# Designing a nanobody against LSm3

The target is the U6 snRNA-associated Sm-like protein LSm3 from Saccharomycetales.

Target sequence: MSTIQAEQQQDQQPLDLIRFQLDEYVLVKLRGARELKGKLQGYDSHCNMVLSDAEETIYTSNEDDDSENTSEEPIVKKTAMVFVRGDSVILISPIQ

Starting nanobody, numbered sequentially rather than by an antibody scheme: QVQLVESGGGLVQAGGSLRLSCAASERLSNFLYHGWFRQAPGKEREFVAAISSTGKSTDYADSVKGRFTISRDNNKNTISLQMNSLKPEDTAVYYCAAAEEGLFKSLEEKYDHWGQGTQVTVSS

Structure prediction before any mutation:
Amino acid sequence: MSTIQAEQQQDQQPLDLIRFQLDEYVLVKLRGARELKGKLQGYDSHCNMVLSDAEETIYTSNEDDDSENTSEEPIVKKTAMVFVRGDSVILISPIQ
Amino acid sequence: QVQLVESGGGLVQAGGSLRLSCAASERLSNFLYHGWFRQAPGKEREFVAAISSTGKSTDYADSVKGRFTISRDNNKNTISLQMNSLKPEDTAVYYCAAAEEGLFKSLEEKYDHWGQGTQVTVSS
């Protein structure tokens, strides 16, 4: 198995690239300024996923107050297992 | 066409051990999960154990945790089930199975490829 295979010709379905991430920690960017980090436990052809040991980060926007560059602390939630709907996924990437 | 062939079944006394093997005709990495299921006479087939294609994660039915161990050998294209501390209620036909996708390893309906089964009989 090699990550180099991901650069080969696109004779594979896009979900085959997700298979290389099985059992690895991934970053999943979701709609609504939310991110998940977790171990990819499984997925299906609709890009639904189950992540374990998950950490959700919810980025909140400042109110319209440009006079202050107050660093927003994102909301971080830890969950042992989370189901992710494929239609909520913007992108999936490995965590280095 | 994927072929899965189980072996290692037989008769064993309660408290004994058996090791089942499942030979696969394709590379194990072609699938997301491999699993073992069992079916006792007159009962529905039930999940026993599963292992991810990488070997890094496993799942077990509550009834076998601590007694059974699933493993894989990529060089031999085999999945094994080590069964220790066997009980009469473990008597069943054991099936090896493979799934190309799935949200959980225990979901029987996601397993598309099945072996013929091997009989395990545990006497008291």

All structures and outcomes described here are computed predictions that have not been checked by experiment.

## Design 1

What happens when the nanobody takes Ser29Ile + Leu32Trp + Tyr33Trp + Ser52Phe in its binding loops CDR1 and CDR2?

Computed binding goes down, so the starting nanobody remains the working design. Originally, binder Ser29 grazes target Arg19, Leu32 rests on target Leu22 and Tyr43, Tyr33 hydrogen-bonds to the backbone of target Gln41, and Ser52 hydrogen-bonds to target Asp23. Every replacement is larger, which suggests crowding, but the variant has no reliable pose to confirm it.

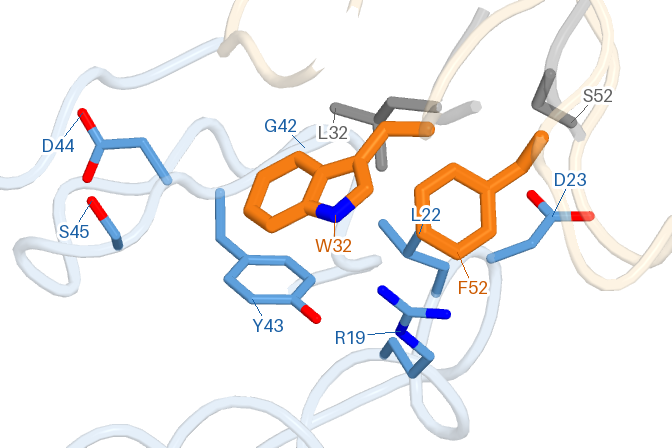
Leu32Trp and Ser52Phe near target Leu22, Asp23 and Tyr43, with old side chains gray, new ones orange and target residues blue. Dashes in these pictures mark polar contacts in a single prediction; the text counts only contacts that most of the models share.

## Design 2

How does Leu32Tyr + Thr54Ser + Leu103Arg + Phe104Gly, spanning all three loops, fare?

It is predicted to bind more weakly and is dropped. In the working design, binder Leu103 nestles among target Tyr43, Asn48, Met49, Val50 and Phe83, while Phe104 covers target Val50. The variant's placement is uncertain, but adding a charge and removing a ring probably suits this largely nonpolar patch poorly. The other mutations may also contribute.

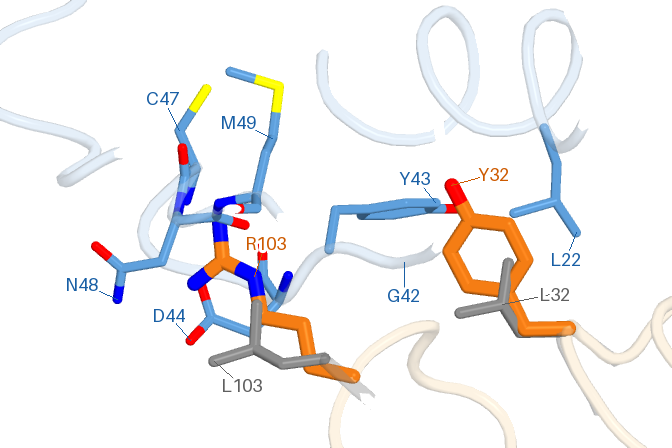
Leu103Arg and Leu32Tyr, overlaid on the earlier pose, near target Leu22, Tyr43 and Met49.

## Design 3

What does Tyr33Phe, which removes a hydroxyl from CDR1, do?

It is expected to enhance affinity greatly, and it enters the working design. Binder Tyr33 hydrogen-bonds to the backbone of target Gln41, whereas Phe33 only brushes target Gln41 and Gly42. Binder Lys105 also loses its hydrogen bond to target Gln41. These contacts do not explain the gain. Possibly the hydroxyl costs more to strip of water than its bond repays.

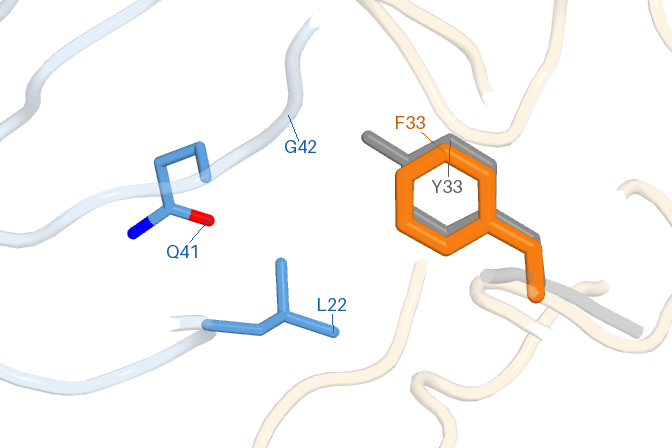
Tyr33Phe beside target Leu22, Gln41 and Gly42.

## Design 4

Which way does Phe31Pro + Leu32Tyr + Thr54Pro + Leu103Ser move computed binding?

It falls sharply, and the working design stands. Proline cannot reproduce the hydrogen bond from binder Thr54 to target Asp23, and serine offers little of the nonpolar surface that Leu103 lays against the target. The prolines may also distort their loops, although no dependable pose emerges to show this.

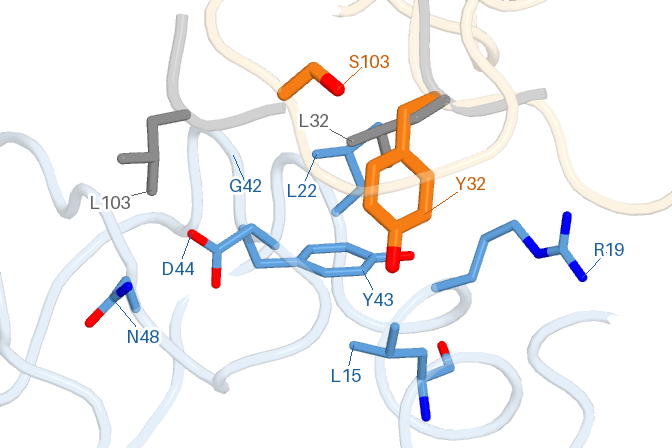
Leu103Ser and Leu32Tyr, overlaid on the earlier pose, near target Leu22, Tyr43 and Asn48.

## Design 5

What follows from Ser53Ala + Ser57Val + Gly102Pro + Phe104Glu in CDR2 and CDR3?

The calculation strongly disfavors the set, which is not kept. Binder Gly102 makes a backbone-to-backbone hydrogen bond with target Tyr43, and proline, rigid and lacking an amide hydrogen, could disrupt that pairing. Binder Glu104 would also bring a charge to nonpolar target Val50. Either could matter, but the new contacts are unresolved.

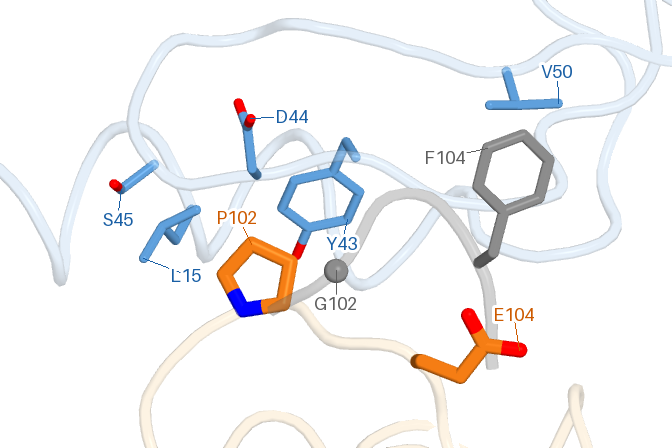
Gly102Pro and Phe104Glu near target Tyr43 and Val50.

## Design 6

How does the complex respond to Ser53Trp + Leu107Arg in CDR2 and CDR3?

The pair is predicted to stabilize it, and both mutations are carried forward. Binder Ser53 only skims target Leu22. Trp53 lies against target Arg19 and Phe20, in a helix, and against Leu22, and it hydrogen-bonds to the Arg19 backbone. Binder Ser29 also gains a backbone hydrogen bond to target Arg19. Position 107 makes no lasting contact before or after, so the broad tryptophan ring is the likelier contributor, though this design does not separate the two.

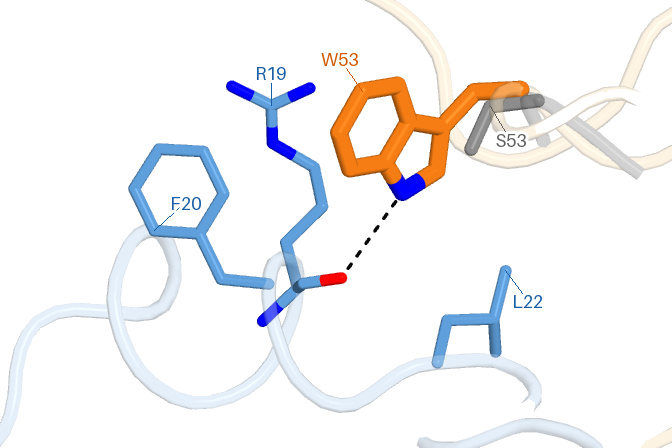
Ser53Trp beside target Arg19, Phe20 and Leu22.

## Design 7

What is the effect of Ser52Phe alone in CDR2?

This mutation is expected to reduce affinity severely and is rejected. The hydroxyl of binder Ser52 hydrogen-bonds to target Asp23, whose carboxylate is a good acceptor. Phenylalanine removes the donor and adds a large ring, either of which might explain why the variant cannot be placed with confidence.

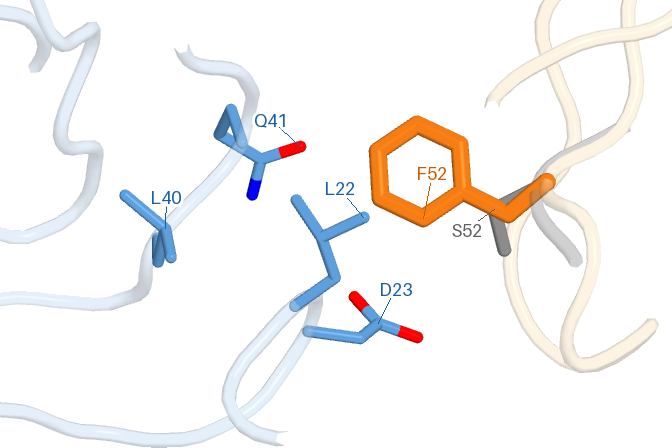
Ser52Phe near target Leu22, Asp23 and Gln41.

## Design 8

Where does Leu32Phe + Phe33Ser + Ser52Asn + Leu103Phe leave the nanobody?

It is predicted to bind far more weakly, so nothing is retained. Rings replace the binder leucines that touch target Tyr43, Phe33 gives up the ring that grazes target Leu22, and the serine bonded to target Asp23 becomes a longer amide. Without a trustworthy pose or separate mutations, the loss cannot be assigned.

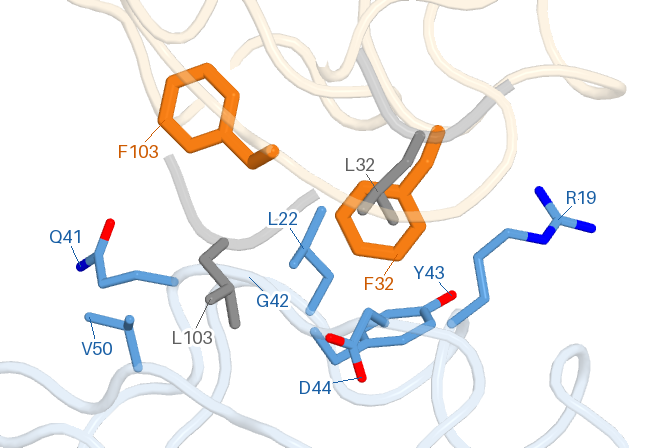
Leu103Phe and Leu32Phe, overlaid on the earlier pose, near target Leu22, Tyr43 and Val50.

## Design 9

What does the calculation make of Lys105Phe in CDR3?

It disfavors the mutation heavily, and lysine stays. Binder Lys105 has only a glancing contact with target Gln41, and the variant has no well-defined pose, so contacts do not account for so large an effect. A flexible, positive side chain may suit this polar spot better than a hydrophobic ring.

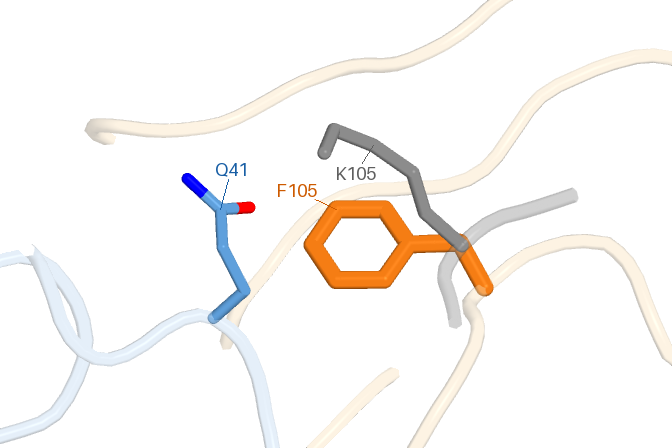
Lys105Phe near target Gln41.

## Design 10

How does Asn30Phe in CDR1 compare with the working design?

Computed binding goes down, and asparagine is kept. Binder Asn30 and its replacement each make only slight contact with target Arg19, leaving no clear structural cause. The ring may simply add hydrophobic surface that the target does not cover.

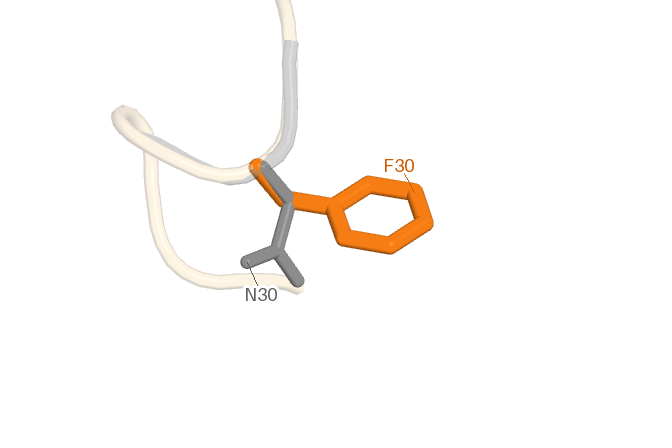
Asn30Phe, with the old binder overlaid on the new pose and no target residue close enough to draw.

## Design 11

What comes of Phe33Met + Ser57Glu + Glu101Tyr + Leu103Arg?

The combination is predicted to destabilize the complex greatly and is set aside. Binder Glu101 lies against target Asp44 and hydrogen-bonds to the backbone and side chain of target Ser45, an arrangement tyrosine is unlikely to copy. Binder Arg103 again brings charge to a hydrophobic contact, and Glu57 might repel target Asp23. These remain inferences, since the variant's position is unsettled.

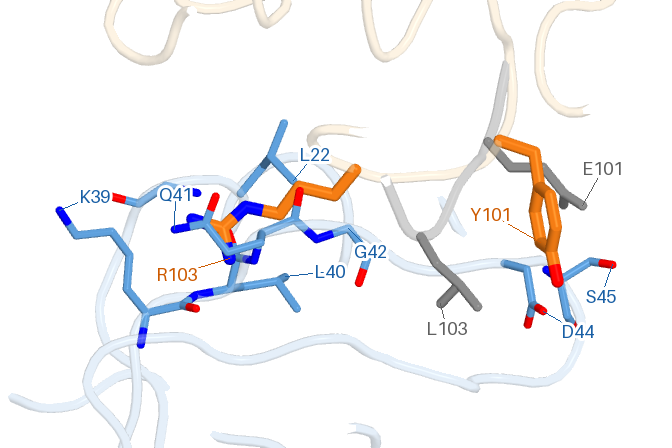
Leu103Arg and Glu101Tyr, overlaid on the earlier pose, with target Gly42, Asp44 and Ser45.

## Design 12

What results from Leu28Ile + Ser29Asp + Glu108Arg + Lys110Ile in CDR1 and CDR3?

The variant is predicted to bind more tightly and becomes the working design. Binder Asp29 keeps the backbone hydrogen bond that Ser29 makes to target Arg19, and positions 28, 108 and 110 have no persistent target contact in either version. The contacts therefore leave the gain unexplained. A negative charge near target Arg19 could help, but no salt bridge is seen and no mutation is isolated.

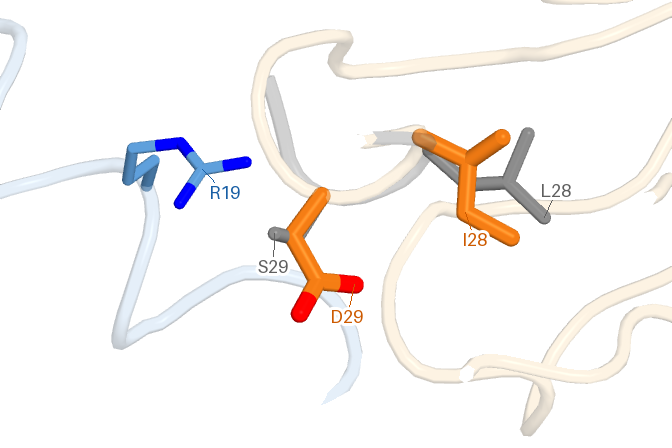
Ser29Asp and Leu28Ile with target Arg19.

## Design 13

What happens when Gly102Asn adds a side chain in CDR3?

Computed binding drops steeply, so glycine remains. The backbone of binder Gly102 pairs with that of target Tyr43, while the asparagine variant finds no convincing pose. Together with the earlier set containing Gly102Pro, this suggests that the close approach needs glycine's small size or its unusual backbone freedom.

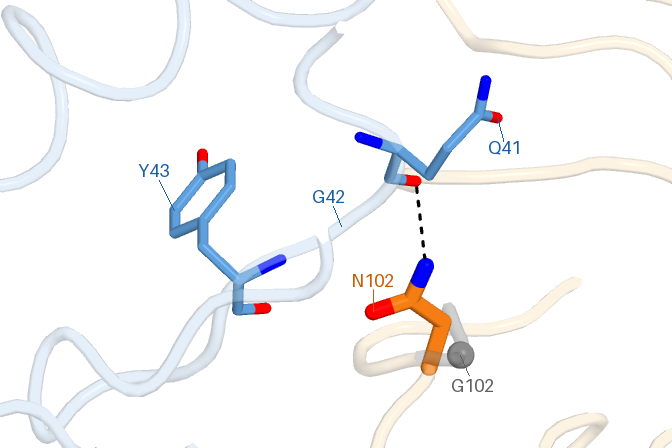
Gly102Asn beside target Gln41, Gly42 and Tyr43.

## Design 14

How does Phe31Gln + Phe33Ile + Leu103Ile + Phe104Ala affect predicted affinity?

A large reduction is expected, and the set is discarded. By now binder Phe33 rests on target Leu22, and Phe104 still covers target Val50. Both rings are removed, as is that of binder Phe31 near target Arg19, while isoleucine shifts the branch point at 103. Poorer hydrophobic fit is plausible, but the new geometry is uncertain.

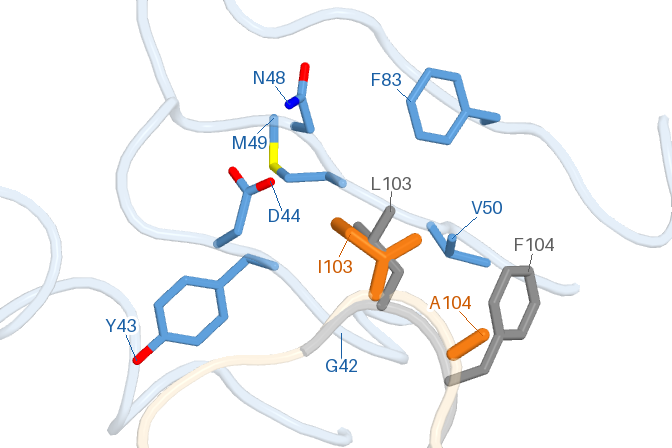
Leu103Ile and Phe104Ala near target Tyr43, Val50 and Phe83.

## Design 15

What does Ser52Met, which puts a flexible side chain in CDR2, do?

It is strongly disfavored by the calculation, and serine stays. Methionine cannot replace the hydrogen bond from binder Ser52 to target Asp23, and no reliable pose results. Since both a flexible chain and a rigid ring fare poorly here, the position probably needs a hydroxyl, a small size, or both.

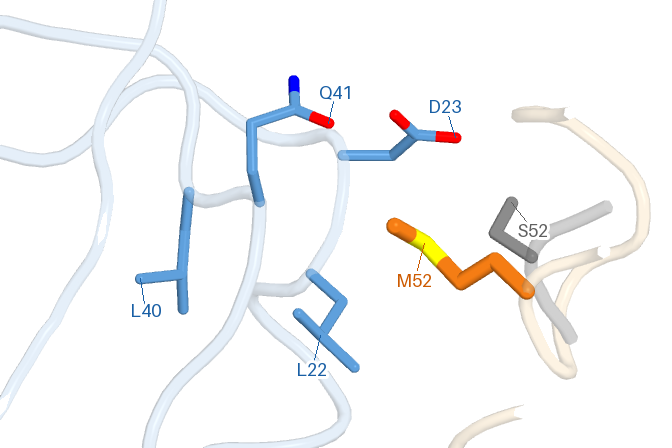
Ser52Met near target Leu22, Asp23 and Leu40.

## Design 16

How does the nanobody fare with Phe33Arg + Ser52Thr + Trp53Ile + Lys105Leu?

Much weaker binding is predicted, leaving the working design unchanged. Binder Arg33 would put a charge by target Leu22, and Ile53 lacks the broad ring that spans target Arg19, Phe20 and Leu22. Binder Thr52 keeps a hydroxyl, but with several mutations and no clear pose, its own effect is unknown.

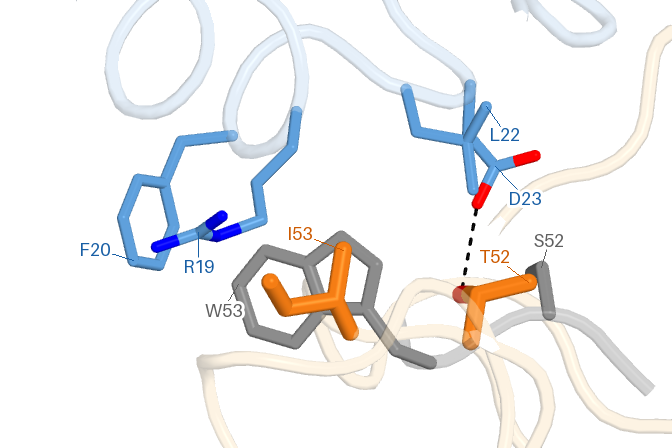
Trp53Ile and Ser52Thr near target Arg19, Phe20, Leu22 and Asp23.

## Design 17

What is the outcome of Trp53Arg alone in CDR2?

It is predicted to destabilize the complex severely, so tryptophan is retained. Binder Arg53 still hydrogen-bonds to the backbone of target Arg19, but the packing against target Arg19, Phe20 and Leu22 disappears and the pose shifts. Its positive charge also sits close to that of target Arg19. The hydrogen bond apparently cannot make up for lost packing and likely repulsion.

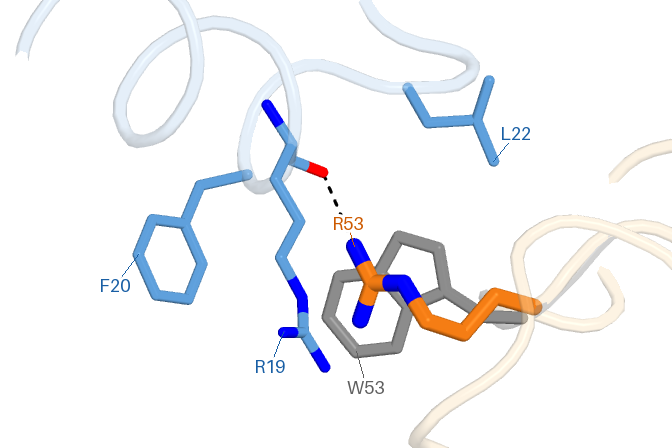
Trp53Arg beside target Arg19, Phe20 and Leu22.

## Design 18

Which way does computed binding go with Ser57Ala + Phe104Gln in CDR2 and CDR3?

It goes far down, and neither mutation is adopted. Binder Ser57 only brushes target Asp23 and Gln41, whereas Phe104 sits against target Val50. Trading that ring for a polar amide seems the likelier cause, though the variant's contacts are undetermined and Ser57Ala may share responsibility.

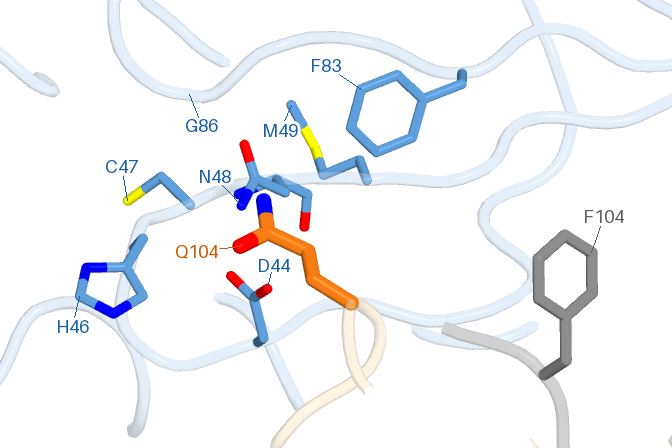
Phe104Gln, overlaid on the earlier pose, with target Asn48, Met49 and Phe83.

## Design 19

What does Phe33Leu + Ser57Gly + Leu103Phe + Phe104Tyr bring?

The set is expected to reduce affinity greatly and is not kept. Binder Phe103 holds the leucine's contacts and adds target Asp44, while Tyr104 stays on target Val50. The backbone of binder Gly57 gains a hydrogen bond to target Asp23, and Lys105 regains its bond to target Gln41. However, binder Leu33 no longer reaches target Leu22, and Glu101 stops packing against target Ser45. Those losses may matter, but the contacts do not clearly explain so large a drop. Added contacts need not mean tighter predicted binding.

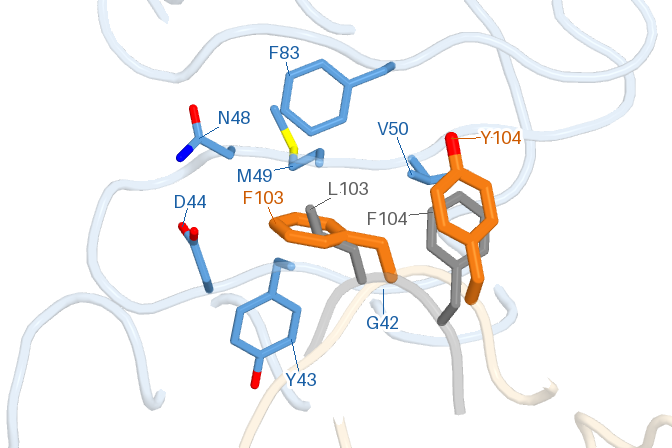
Leu103Phe and Phe104Tyr near target Tyr43, Asp44, Val50 and Phe83.

## What the target asks of a binder

The best overall is Design 12, predicted to bind far more tightly than the starting nanobody, with a confidently modelled interface. It carries Leu28Ile + Ser29Asp + Tyr33Phe + Ser53Trp + Leu107Arg + Glu108Arg + Lys110Ile.

Final sequence: QVQLVESGGGLVQAGGSLRLSCAASERIDNFLFHGWFRQAPGKEREFVAAISWTGKSTDYADSVKGRFTISRDNNKNTISLQMNSLKPEDTAVYYCAAAEEGLFKSRREIYDHWGQGTQVTVSS

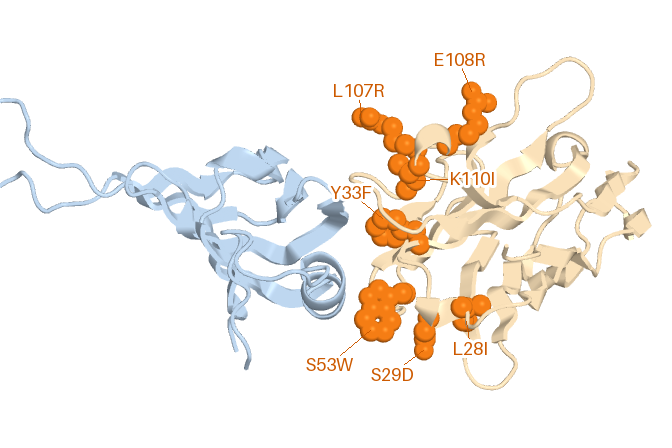
The final complex, with the target pale blue, the binder pale orange and side chains that differ from the start as orange spheres.

The predictions favor hydrophobic cover in two areas. Around target Leu22, the binder uses Leu32, Phe33 and Trp53, with the tryptophan extending onto target Arg19 and Phe20. Single mutations support phenylalanine over tyrosine at 33 and tryptophan over arginine at 53. Around target Tyr43, Val50 and Phe83, the binder uses Leu103 and Phe104. Every design that alters binder positions 32, 103 or 104 is disfavored, though always alongside other mutations.

The favored polar contacts come from a small hydroxyl at binder position 52, facing target Asp23, and glycine at 102, against the backbone of target Tyr43. The best design also keeps binder Thr54 bonded to target Asp23, Lys56 in a salt bridge with target Glu24, Glu101 bonded to target Ser45, and the backbone of Asp29 bonded to target Arg19, although none of these is tested alone.

The predictions argue against bulky nonpolar residues at binder position 52, replacing Gly102, placing a positive charge at 53 beside target Arg19, and introducing phenylalanine at 30 or 105, where even lightly contacting polar residues are better left in place.